Helical minibinder against a sensor histidine kinase: what each edit did at the predicted interface

The target is a heavy metal sensor signal transduction histidine kinase from Pseudomonadota; the sequence may be only one domain of it.

Target: MKVLPMTWQRLVNDAGQTCPRCRDTGSEVQAAVERLRQALAPLGVEPQLQTQELSEATFLAEPVVSNRILINGEPIEHWLGAQTGTSPCCEQCGDNECRTLAMDGQTYEVIPQALIVRAGLIAATRMLDSTLPS

Starting binder: QNILEQILSFVIKTASKVKTMSTEDLEIDIMIISTFYSFLRRMARKTKDRRKRRQLRRLARILRRQLREQKRELRRRRRRSSSSSSSSSRRRRR

Computed backbone of the complex, before any changes:
Amino acid sequence: MKVLPMTWQRLVNDAGQTCPRCRDTGSEVQAAVERLRQALAPLGVEPQLQTQELSEATFLAEPVVSNRILINGEPIEHWLGAQTGTSPCCEQCGDNECRTLAMDGQTYEVIPQALIVRAGLIAATRMLDSTLPS
Amino acid sequence: QNILEQILSFVIKTASKVKTMSTEDLEIDIMIISTFYSFLRRMARKTKDRRKRRQLRRLARILRRQLREQKRELRRRRRRSSSSSSSSSRRRRR
């Protein structure tokens, strides 16, 4: 069984709050990981999700780290051929610019389950291709 | 053996729901079945056992047929959505 490491990073402020885009993305990530677990099990790949809480200090130094999804060490945008962008954060994150994902003329503050599943499948396929005897 | 059974089970379950599942679920299932199809084709190319290779090719053929049906349904839903948006086409230019 090969492991597909997945990490979702989000700001949790000093009051223990996270902004709505991160909360909603968290729901999409959980659904996507479950979908990937079922899809990848026949292929001998197990997705393992680690959720990482970022301090306010880390967020203020680089706000786009919040709501970032890493799959096998690479940002989800890498797997999708998407672009990272920004839009104004919610009140809990202050006067900062927060992460968005841009793809095919669409901009996402909440990263949809379908894109996470797509990225996971691409990453898993590359992993399997690199370890198969050819 | 367990791999092939699990893939087939997923396809059968998906096939019964193609007309009723959400468009998002349909898109996700197409991606998953496409991944299974590609994997089976790679395995068949690398497998030396004739019986196993034949089994892999047979299952890949089943998946390709299922993909065609699901992609056809997705196109139908998109045409229906597009027709709704452009209902003005009834008169268009005269």
């Amino acid at each position: 069984m090969k492991v597909l490491p997945m990490t979702w990073q989000r700001l949790v402020n000093d009051a223990g709050q996270t902004c709505p885009r991160c909360r909603d993305t968290g729901s999409e990530v959980q659904a996507a990981v479950e979908r990937l677990r079922q899809a990848l099990a026949p292929l001998g790949v197990e997705p393992q999700l680690q959720t990482q809480e970022l301090s306010e200090a880390t967020f203020l130094a680089e706000p786009v780290v919040s709501n970032r999804i890493l799959i096998n060490g690479e940002p989800i945008e890498h797997w999708l051929g998407a672009q990272t962008g920004t839009s104004p954060c919610c009140e809990q994150c202050g006067d900062n610019e927060c992460r968005t994902l841009a793809m095919d003329g669409q901009t996402y503050e909440v990263i949809p389950q379908a894109l996470i599943v797509r990225a996971g499948l691409i990453a898993a396929t590359r992993m399997l291709d690199s370890t198969l005897p050819s | 053996q367990n791999i092939l059974e699990q893939i087939l089970s997923f396809v059968i379950k998906t096939a019964s729901k193609v007309k009723t599942m959400s468009t998002e679920d349909l898109e996700i299932d197409i991606m998953i079945i496409s991944t299974f199809y590609s994997f089976l084709r790679r395995m068949a190319r690398k497998t030396k056992d004739r019986r196993k290779r034949r089994q892999l090719r047979r299952l890949a053929r089943i998946l390709r047929r299922q993909l065609r049906e699901q992609k056809r349904e997705l196109r139908r839903r998109r045409r229906r959505s597009s027709s709704s948006s452009s209902s003005s086409s009834r008169r268009r230019r005269r």

Both the structures and the changes in binding described here come from computational models scoring predicted interfaces, not from laboratory measurements.

The first candidate combined D25E + D29Y + I32V, all on helix 2 of the binder. It was predicted to bind far worse than the starting design, which therefore remained the parent. In the parent, Asp25 and Asp29 both formed salt bridges with the target's Arg35, while Ile32 packed against the target's Ala39. Glu25 kept its salt bridge and Val32 still touched Ala39, but Tyr29 offered only a hydrogen bond to Arg35. Losing one of two negative charges facing an arginine may be part of the cost, though the three edits were never separated.

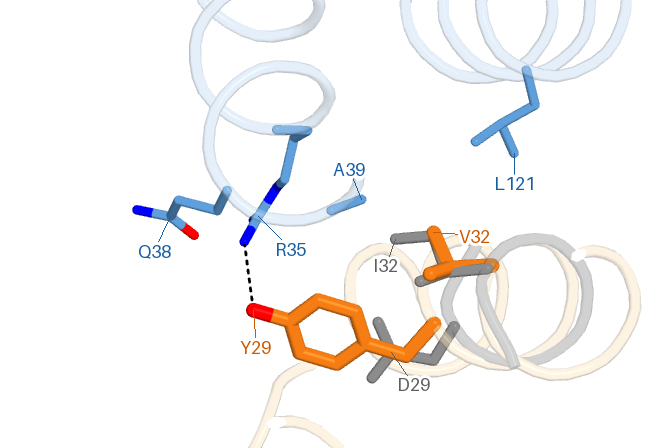
Close-up of I32V and D29Y, with the old side chains in gray, the new ones in orange and the target's Arg35, Gln38, Ala39 and Leu121 in blue. In every panel, a dashed line is a polar contact in that particular model; only those that persist from model to model count as bonds in the text.

Next came D29R + I32L + F36W, again on helix 2. The modelled interface deteriorated, by less than in the previous candidate but clearly, and the parent stayed. Arg29 lost the salt bridge to the target's Arg35 and made no steady contact of its own. Leu32 kept Ala39 and added the target's Leu121. Trp36 held on to Ala39 and Leu43, gained a hydrogen bond to the backbone of Ala39, and gave up the parent phenylalanine's contact with Pro42. The likeliest weak point is Arg29, since it places a positive charge where the target already has one, but that is an inference from a group of three.

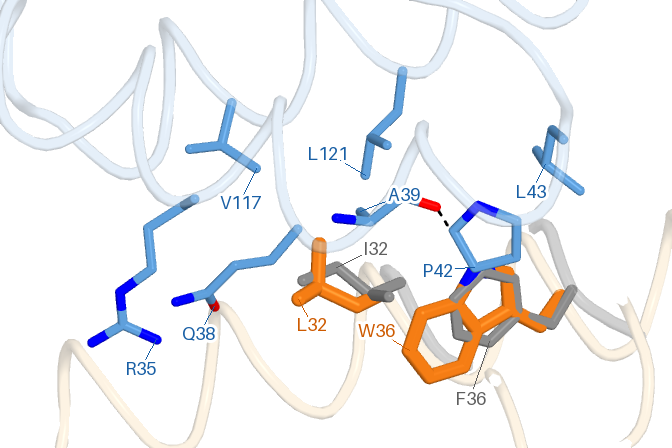
Close-up of F36W and I32L, with the target's Arg35, Gln38, Ala39, Pro42, Leu43, Val117 and Leu121 drawn.

The next candidate carried E24K + F36K + R42E. Its predicted affinity was far lower, and the parent was kept. The model could not settle on a trustworthy placement for this variant, so its new contacts cannot be read. In the parent, Glu24 sat near the target's Glu28, a pairing of like charges; Phe36 packed on Ala39, Pro42 and Leu43; and Arg42 made only loose contact with Thr125, Asp129 and Leu132. Lysine at 36 would put a charge among nonpolar neighbors, and glutamate at 42 would bring a negative charge toward Asp129. Either could have hurt, and reversing the charge at 24 did not rescue the set.

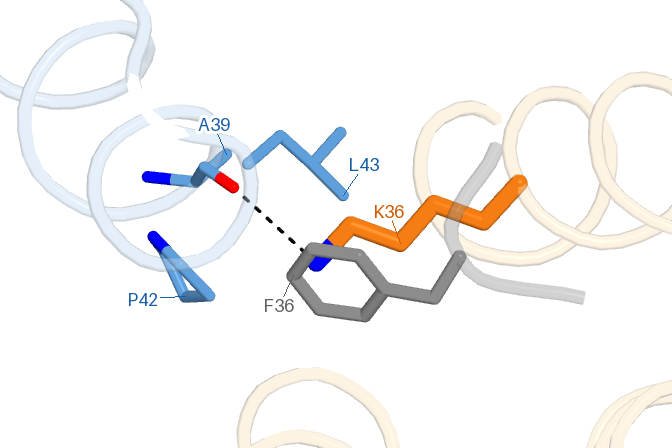
Close-up of F36K, with the target's Ala39, Pro42 and Leu43 drawn.

D25M + F39Y + R42I followed. This candidate was also predicted to bind far worse, so the parent did not change. Met25 still lay against the target's Arg35 but could no longer form a salt bridge with it. Tyr39 kept the parent phenylalanine's contacts with Leu43 and Leu128 and added Leu132, while Ile42 settled on Asp129. Two charged side chains had been exchanged for uncharged ones beside charged target residues, which probably counted against the design. Which edit mattered most is unknown.

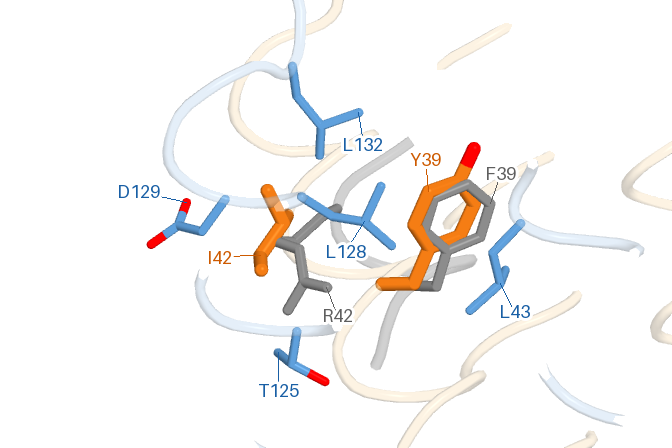
Close-up of F39Y and R42I, with the target's Leu43, Thr125, Leu128, Asp129 and Leu132 drawn.

Another helix 2 set was T35K + F39W + K46N. Predicted affinity fell a long way, and the parent stood. Once more there was no reliable modelled placement to examine. What was at stake in the parent is clearer: Thr35 packed on the target's Leu121, Phe39 on Leu43 and Leu128, and Lys46 made a hydrogen bond to the backbone of Pro133 in the loop at the target's end. Lysine is long and charged for a spot facing a leucine, and tryptophan is bulkier than phenylalanine, so either may have fitted poorly.

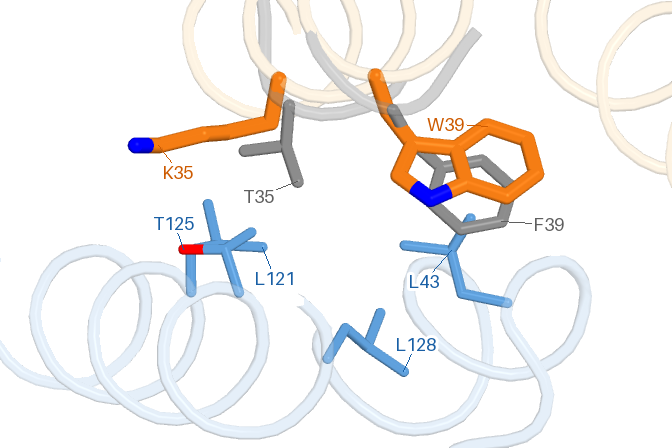
Close-up of F39W and T35K, with the target's Leu43, Leu121, Thr125 and Leu128 drawn.

S84T was a single edit on helix 3 of the binder. It left predicted affinity essentially unchanged, and the parent was retained. Neither the serine nor the threonine made steady contact with the target, which fits the flat result: a small polar residue replaced another, away from the interface.

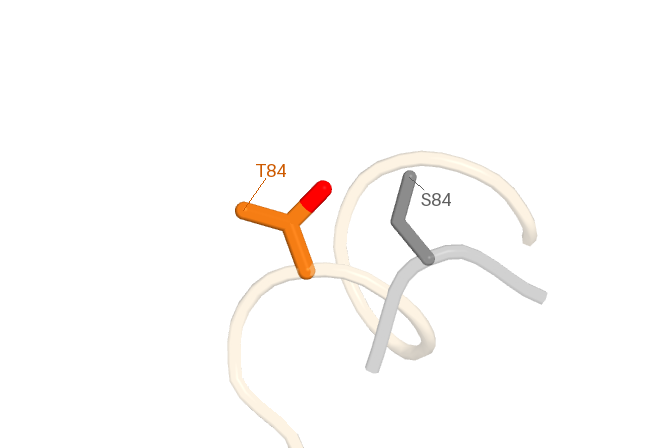
Close-up of S84T, with no target residue close enough to be drawn.

K46R, also a single edit, returned to the end of the interface on helix 2. The model saw no real difference in binding, and the parent kept lysine. Lys46 had made a hydrogen bond to the backbone of the target's Pro133; Arg46 packed on the neighboring Leu132 instead. Both side chains are long and positively charged, so one modest contact may simply have been traded for another.

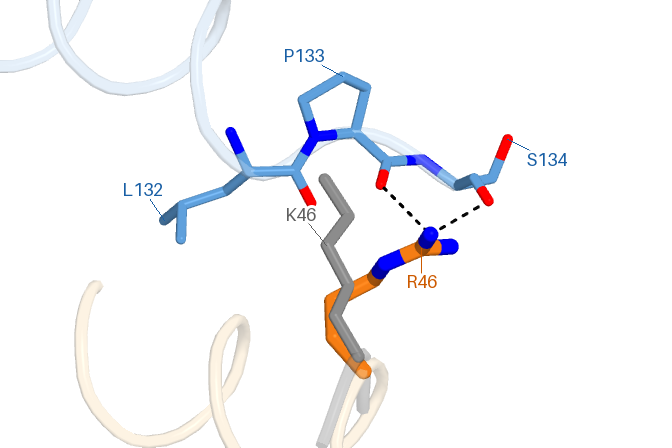
Close-up of K46R, with the target's Leu132, Pro133 and Ser134 drawn.

I7E + E24R + T35V joined one edit on helix 1 to two on helix 2. The candidate was predicted to bind much worse, leaving the parent in place. No dependable placement came out of the modelling. In the parent, Ile7 only grazed the target's Pro42, Glu24 sat near Glu28, and Thr35 packed on Leu121. Arginine at 24 could in principle have answered Glu28's negative charge, yet the set still failed. Glutamate at 7 puts a charge near a nonpolar proline, one plausible cost, but the contacts cannot settle the matter.

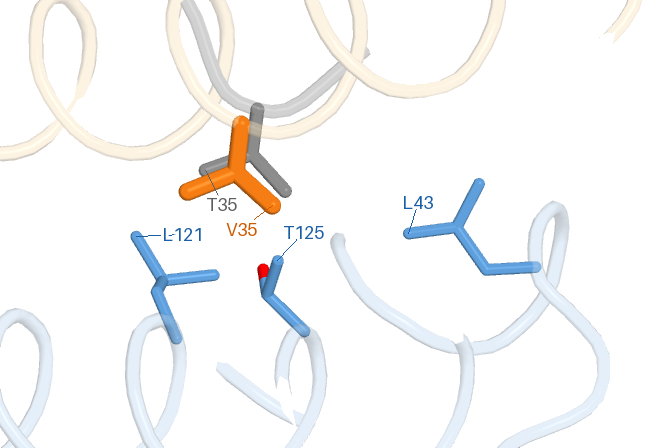
Close-up of T35V, with the variant laid onto the earlier design's pose and the target's Leu43, Leu121 and Thr125 drawn.

Q6L + I28V + K46E was tried next. The modelled interface deteriorated sharply, and the parent was unchanged. Leu6, on helix 1, packed on the target's Pro42 just as Gln6 had. Val28 kept Arg35 and Ala114 but exchanged Gln113 for Val117. Glu46 lost the hydrogen bond to the backbone of Pro133 and only brushed Leu132. The smaller side chain at 28 and the reversed charge at 46 are both reasonable suspects, and this candidate alone cannot divide the blame.

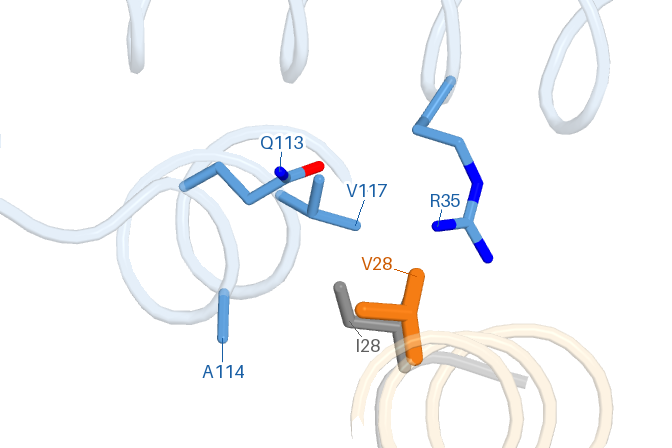
Close-up of I28V, with the target's Arg35, Gln113, Ala114 and Val117 drawn.

F36Y was tested by itself on helix 2. It was predicted to bind better, and it became the new parent. Phe36 had packed on the target's Ala39, Pro42 and Leu43. Tyr36 kept Ala39 and Leu43, let go of Pro42, and formed a hydrogen bond to the backbone of Ala39. Tyrosine keeps the aromatic ring and adds a hydroxyl, so the likely gain is a polar contact won without giving up most of the packing.

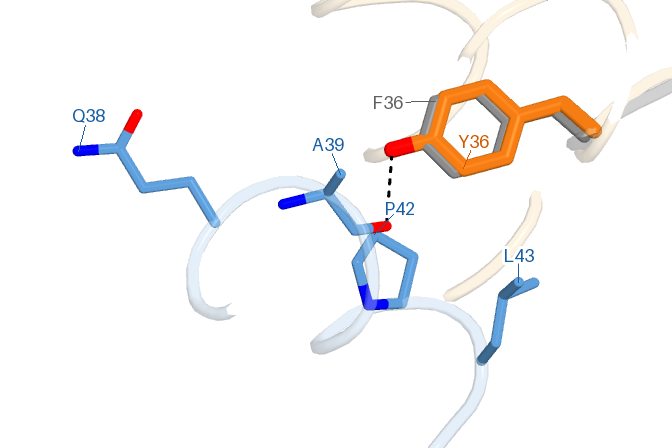
Close-up of F36Y, with the target's Gln38, Ala39, Pro42 and Leu43 drawn.

Built on the Tyr36 parent, the next candidate held I7V + I28T + M31Q. Its predicted affinity was far lower, and the parent remained. Val7 grazed Pro42 much as Ile7 had. Thr28 kept only Arg35, losing the target's Gln113 and Ala114, and Gln31 kept Arg118 but lost Ala114. Two nonpolar side chains on helix 2 had become polar, and with them went contacts around Ala114, which probably explains much of the drop.

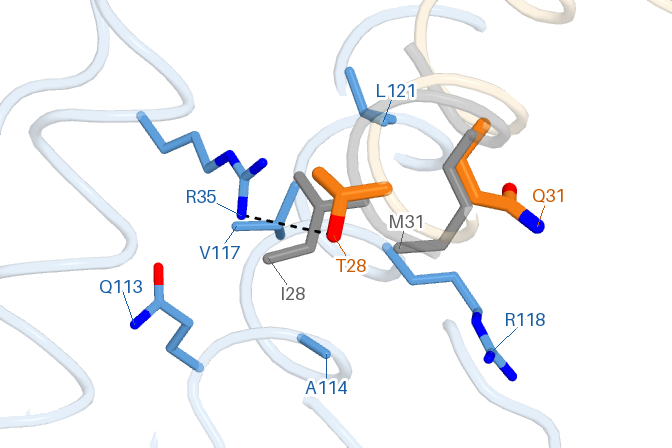
Close-up of I28T and M31Q, with the target's Arg35, Gln113, Ala114, Val117, Arg118 and Leu121 drawn.

S83A changed one residue on helix 3. Predicted binding came out about level, and the parent was kept. Position 83 made no steady contact with the target before or after. The model did show Arg42 packing on Leu132 and Lys46 packing on Pro133, but these shifts lie away from the edit and brought no predicted benefit.

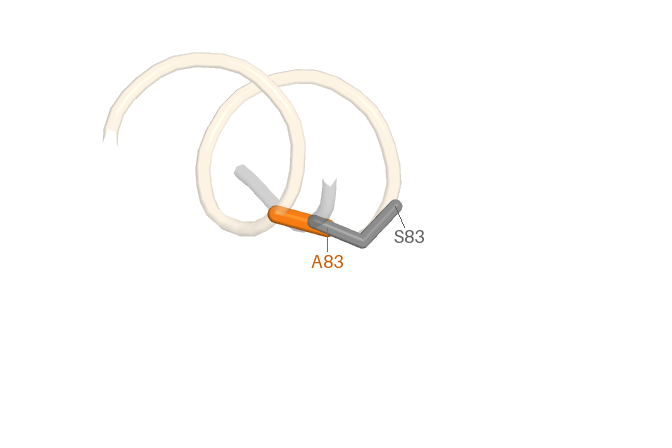
Close-up of S83A, with no target residue close enough to be drawn.

I28V now appeared alone, on helix 2. It was predicted to bind worse, so isoleucine stayed in the parent. As before, Val28 held Arg35 and Ala114 and swapped the target's Gln113 for Val117, while Arg42 picked up packing on Leu132. Valine is one carbon smaller than isoleucine, and poorer filling of this spot is a fair guess at the cause. The result also suggests that I28V contributed to the earlier failure alongside Q6L and K46E, without accounting for all of it.

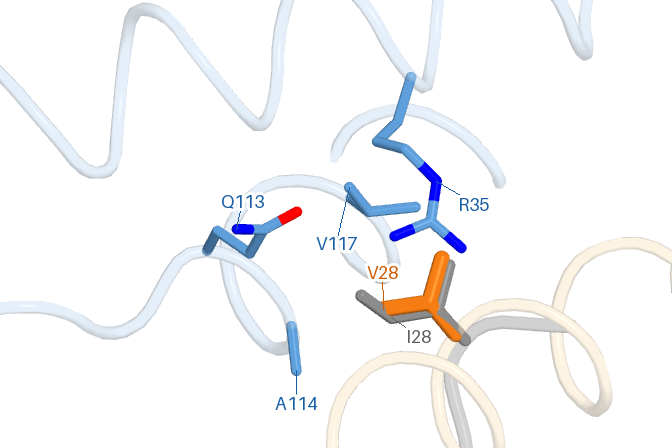
Close-up of I28V, with the target's Arg35, Gln113, Ala114 and Val117 drawn.

I3M + K46H + R90E touched helices 1, 2 and 4. The modelled interface improved, and this candidate became the parent. Met3 packed on the target's Pro42 as Ile3 had. Lys46, which in the Tyr36 parent only skimmed Leu132 and Pro133, gave way to His46, with a hydrogen bond to the backbone of Pro133 and packing on Ser134. Position 90 had no steady contact with either residue. The clearest local change is at 46, where histidine may suit the loop, but the three edits were not tested apart and the credit stays shared.

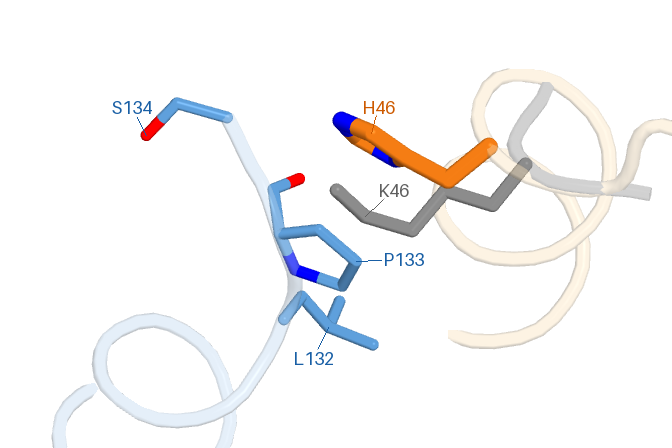
Close-up of K46H, with the target's Leu132, Pro133 and Ser134 drawn.

F39R put a charged residue in the middle of helix 2's contact face. Predicted affinity barely moved, and the parent kept phenylalanine. Phe39 had packed on the target's Leu43 and Leu128. Arg39 still packed on Leu128, gained a hydrogen bond to that residue's backbone and formed a salt bridge with Asp129; Met3 took up contact with Leu43. The new polar contacts seem to have roughly paid for the lost nonpolar packing.

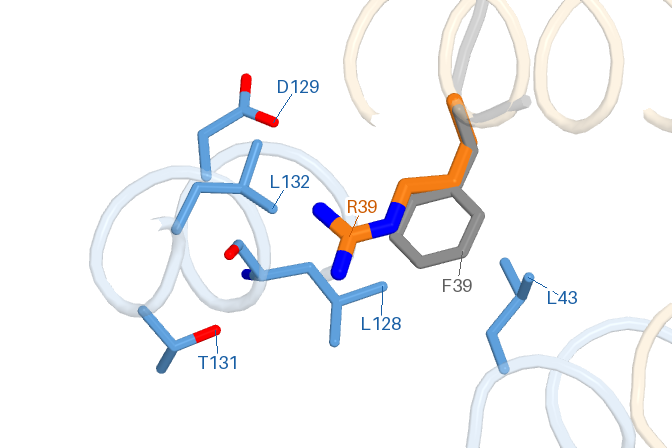
Close-up of F39R, with the target's Leu43, Leu128, Asp129, Thr131 and Leu132 drawn.

R94Q altered the binder's last residue, in a loop. The prediction was again about even, and the parent was not replaced. Neither arginine nor glutamine touched the target steadily, so removing this charge had little to act on.

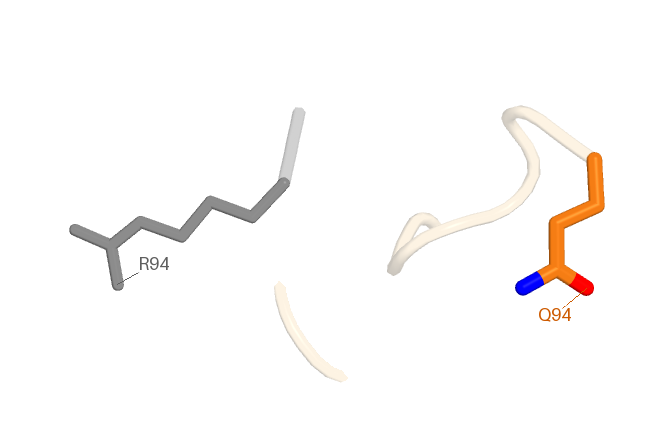
Close-up of R94Q, with the old binder laid onto the new pose and no target residue close enough to be drawn.

The best design overall is therefore the parent carrying I3M, F36Y, K46H and R90E, predicted to bind far better than the starting design.

Final binder: QNMLEQILSFVIKTASKVKTMSTEDLEIDIMIISTYYSFLRRMARHTKDRRKRRQLRRLARILRRQLREQKRELRRRRRRSSSSSSSSSERRRR

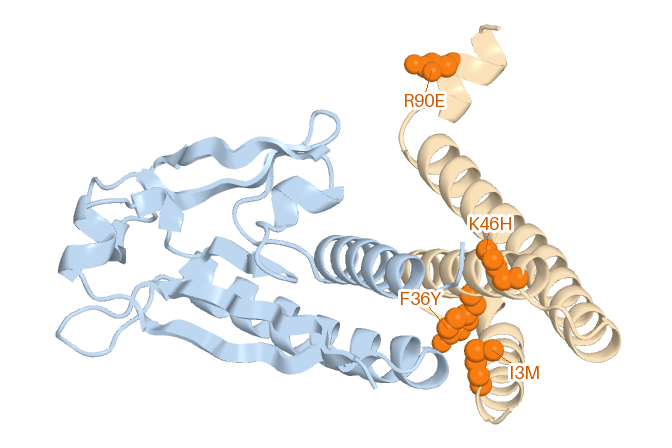
The whole final complex, with the target in pale blue, the binder in pale orange and the side chains that differ from the start as orange spheres.

What the predictions favor is a binder whose helix 2 carries most of the interface, with helix 1 adding contacts at the target's Pro42. At 25 and 29, facing Arg35, they favor acids: the sets that replaced Asp29 with tyrosine or arginine, or Asp25 with methionine, all lost ground, though always with other edits present. Position 28 wants a nonpolar side chain of isoleucine's size; valine alone was worse, and threonine sat in a failed set. Methionine at 31 and isoleucine at 32 are safe to keep, since their replacements appeared only in losing groups.

Position 36 has the clearest lesson: an aromatic ring that can also hydrogen-bond to the backbone of Ala39, with tyrosine better than phenylalanine. Tryptophan made the same kind of bond but came in a losing set, so its own effect is unresolved, and lysine's set failed badly. Position 39 accepts phenylalanine or arginine about equally, while tyrosine and tryptophan were seen only in failed groups. Arginine suits 42, where the final model shows a salt bridge with Asp129. At 46, lysine and arginine were equivalent and histidine belonged to a winning set; glutamate and asparagine appeared only in losing ones.

The things to avoid, then, are positive charge facing Arg35, a shrunken or polar residue at 28, and, more tentatively, lysine at 35 or 36. Glu24 still sits near the target's Glu28, and whether a positive residue there would help remains open, because both attempts came in failed groups. Single edits at 83, 84 and 94, away from the target, changed almost nothing, so effort is better spent on the contact face.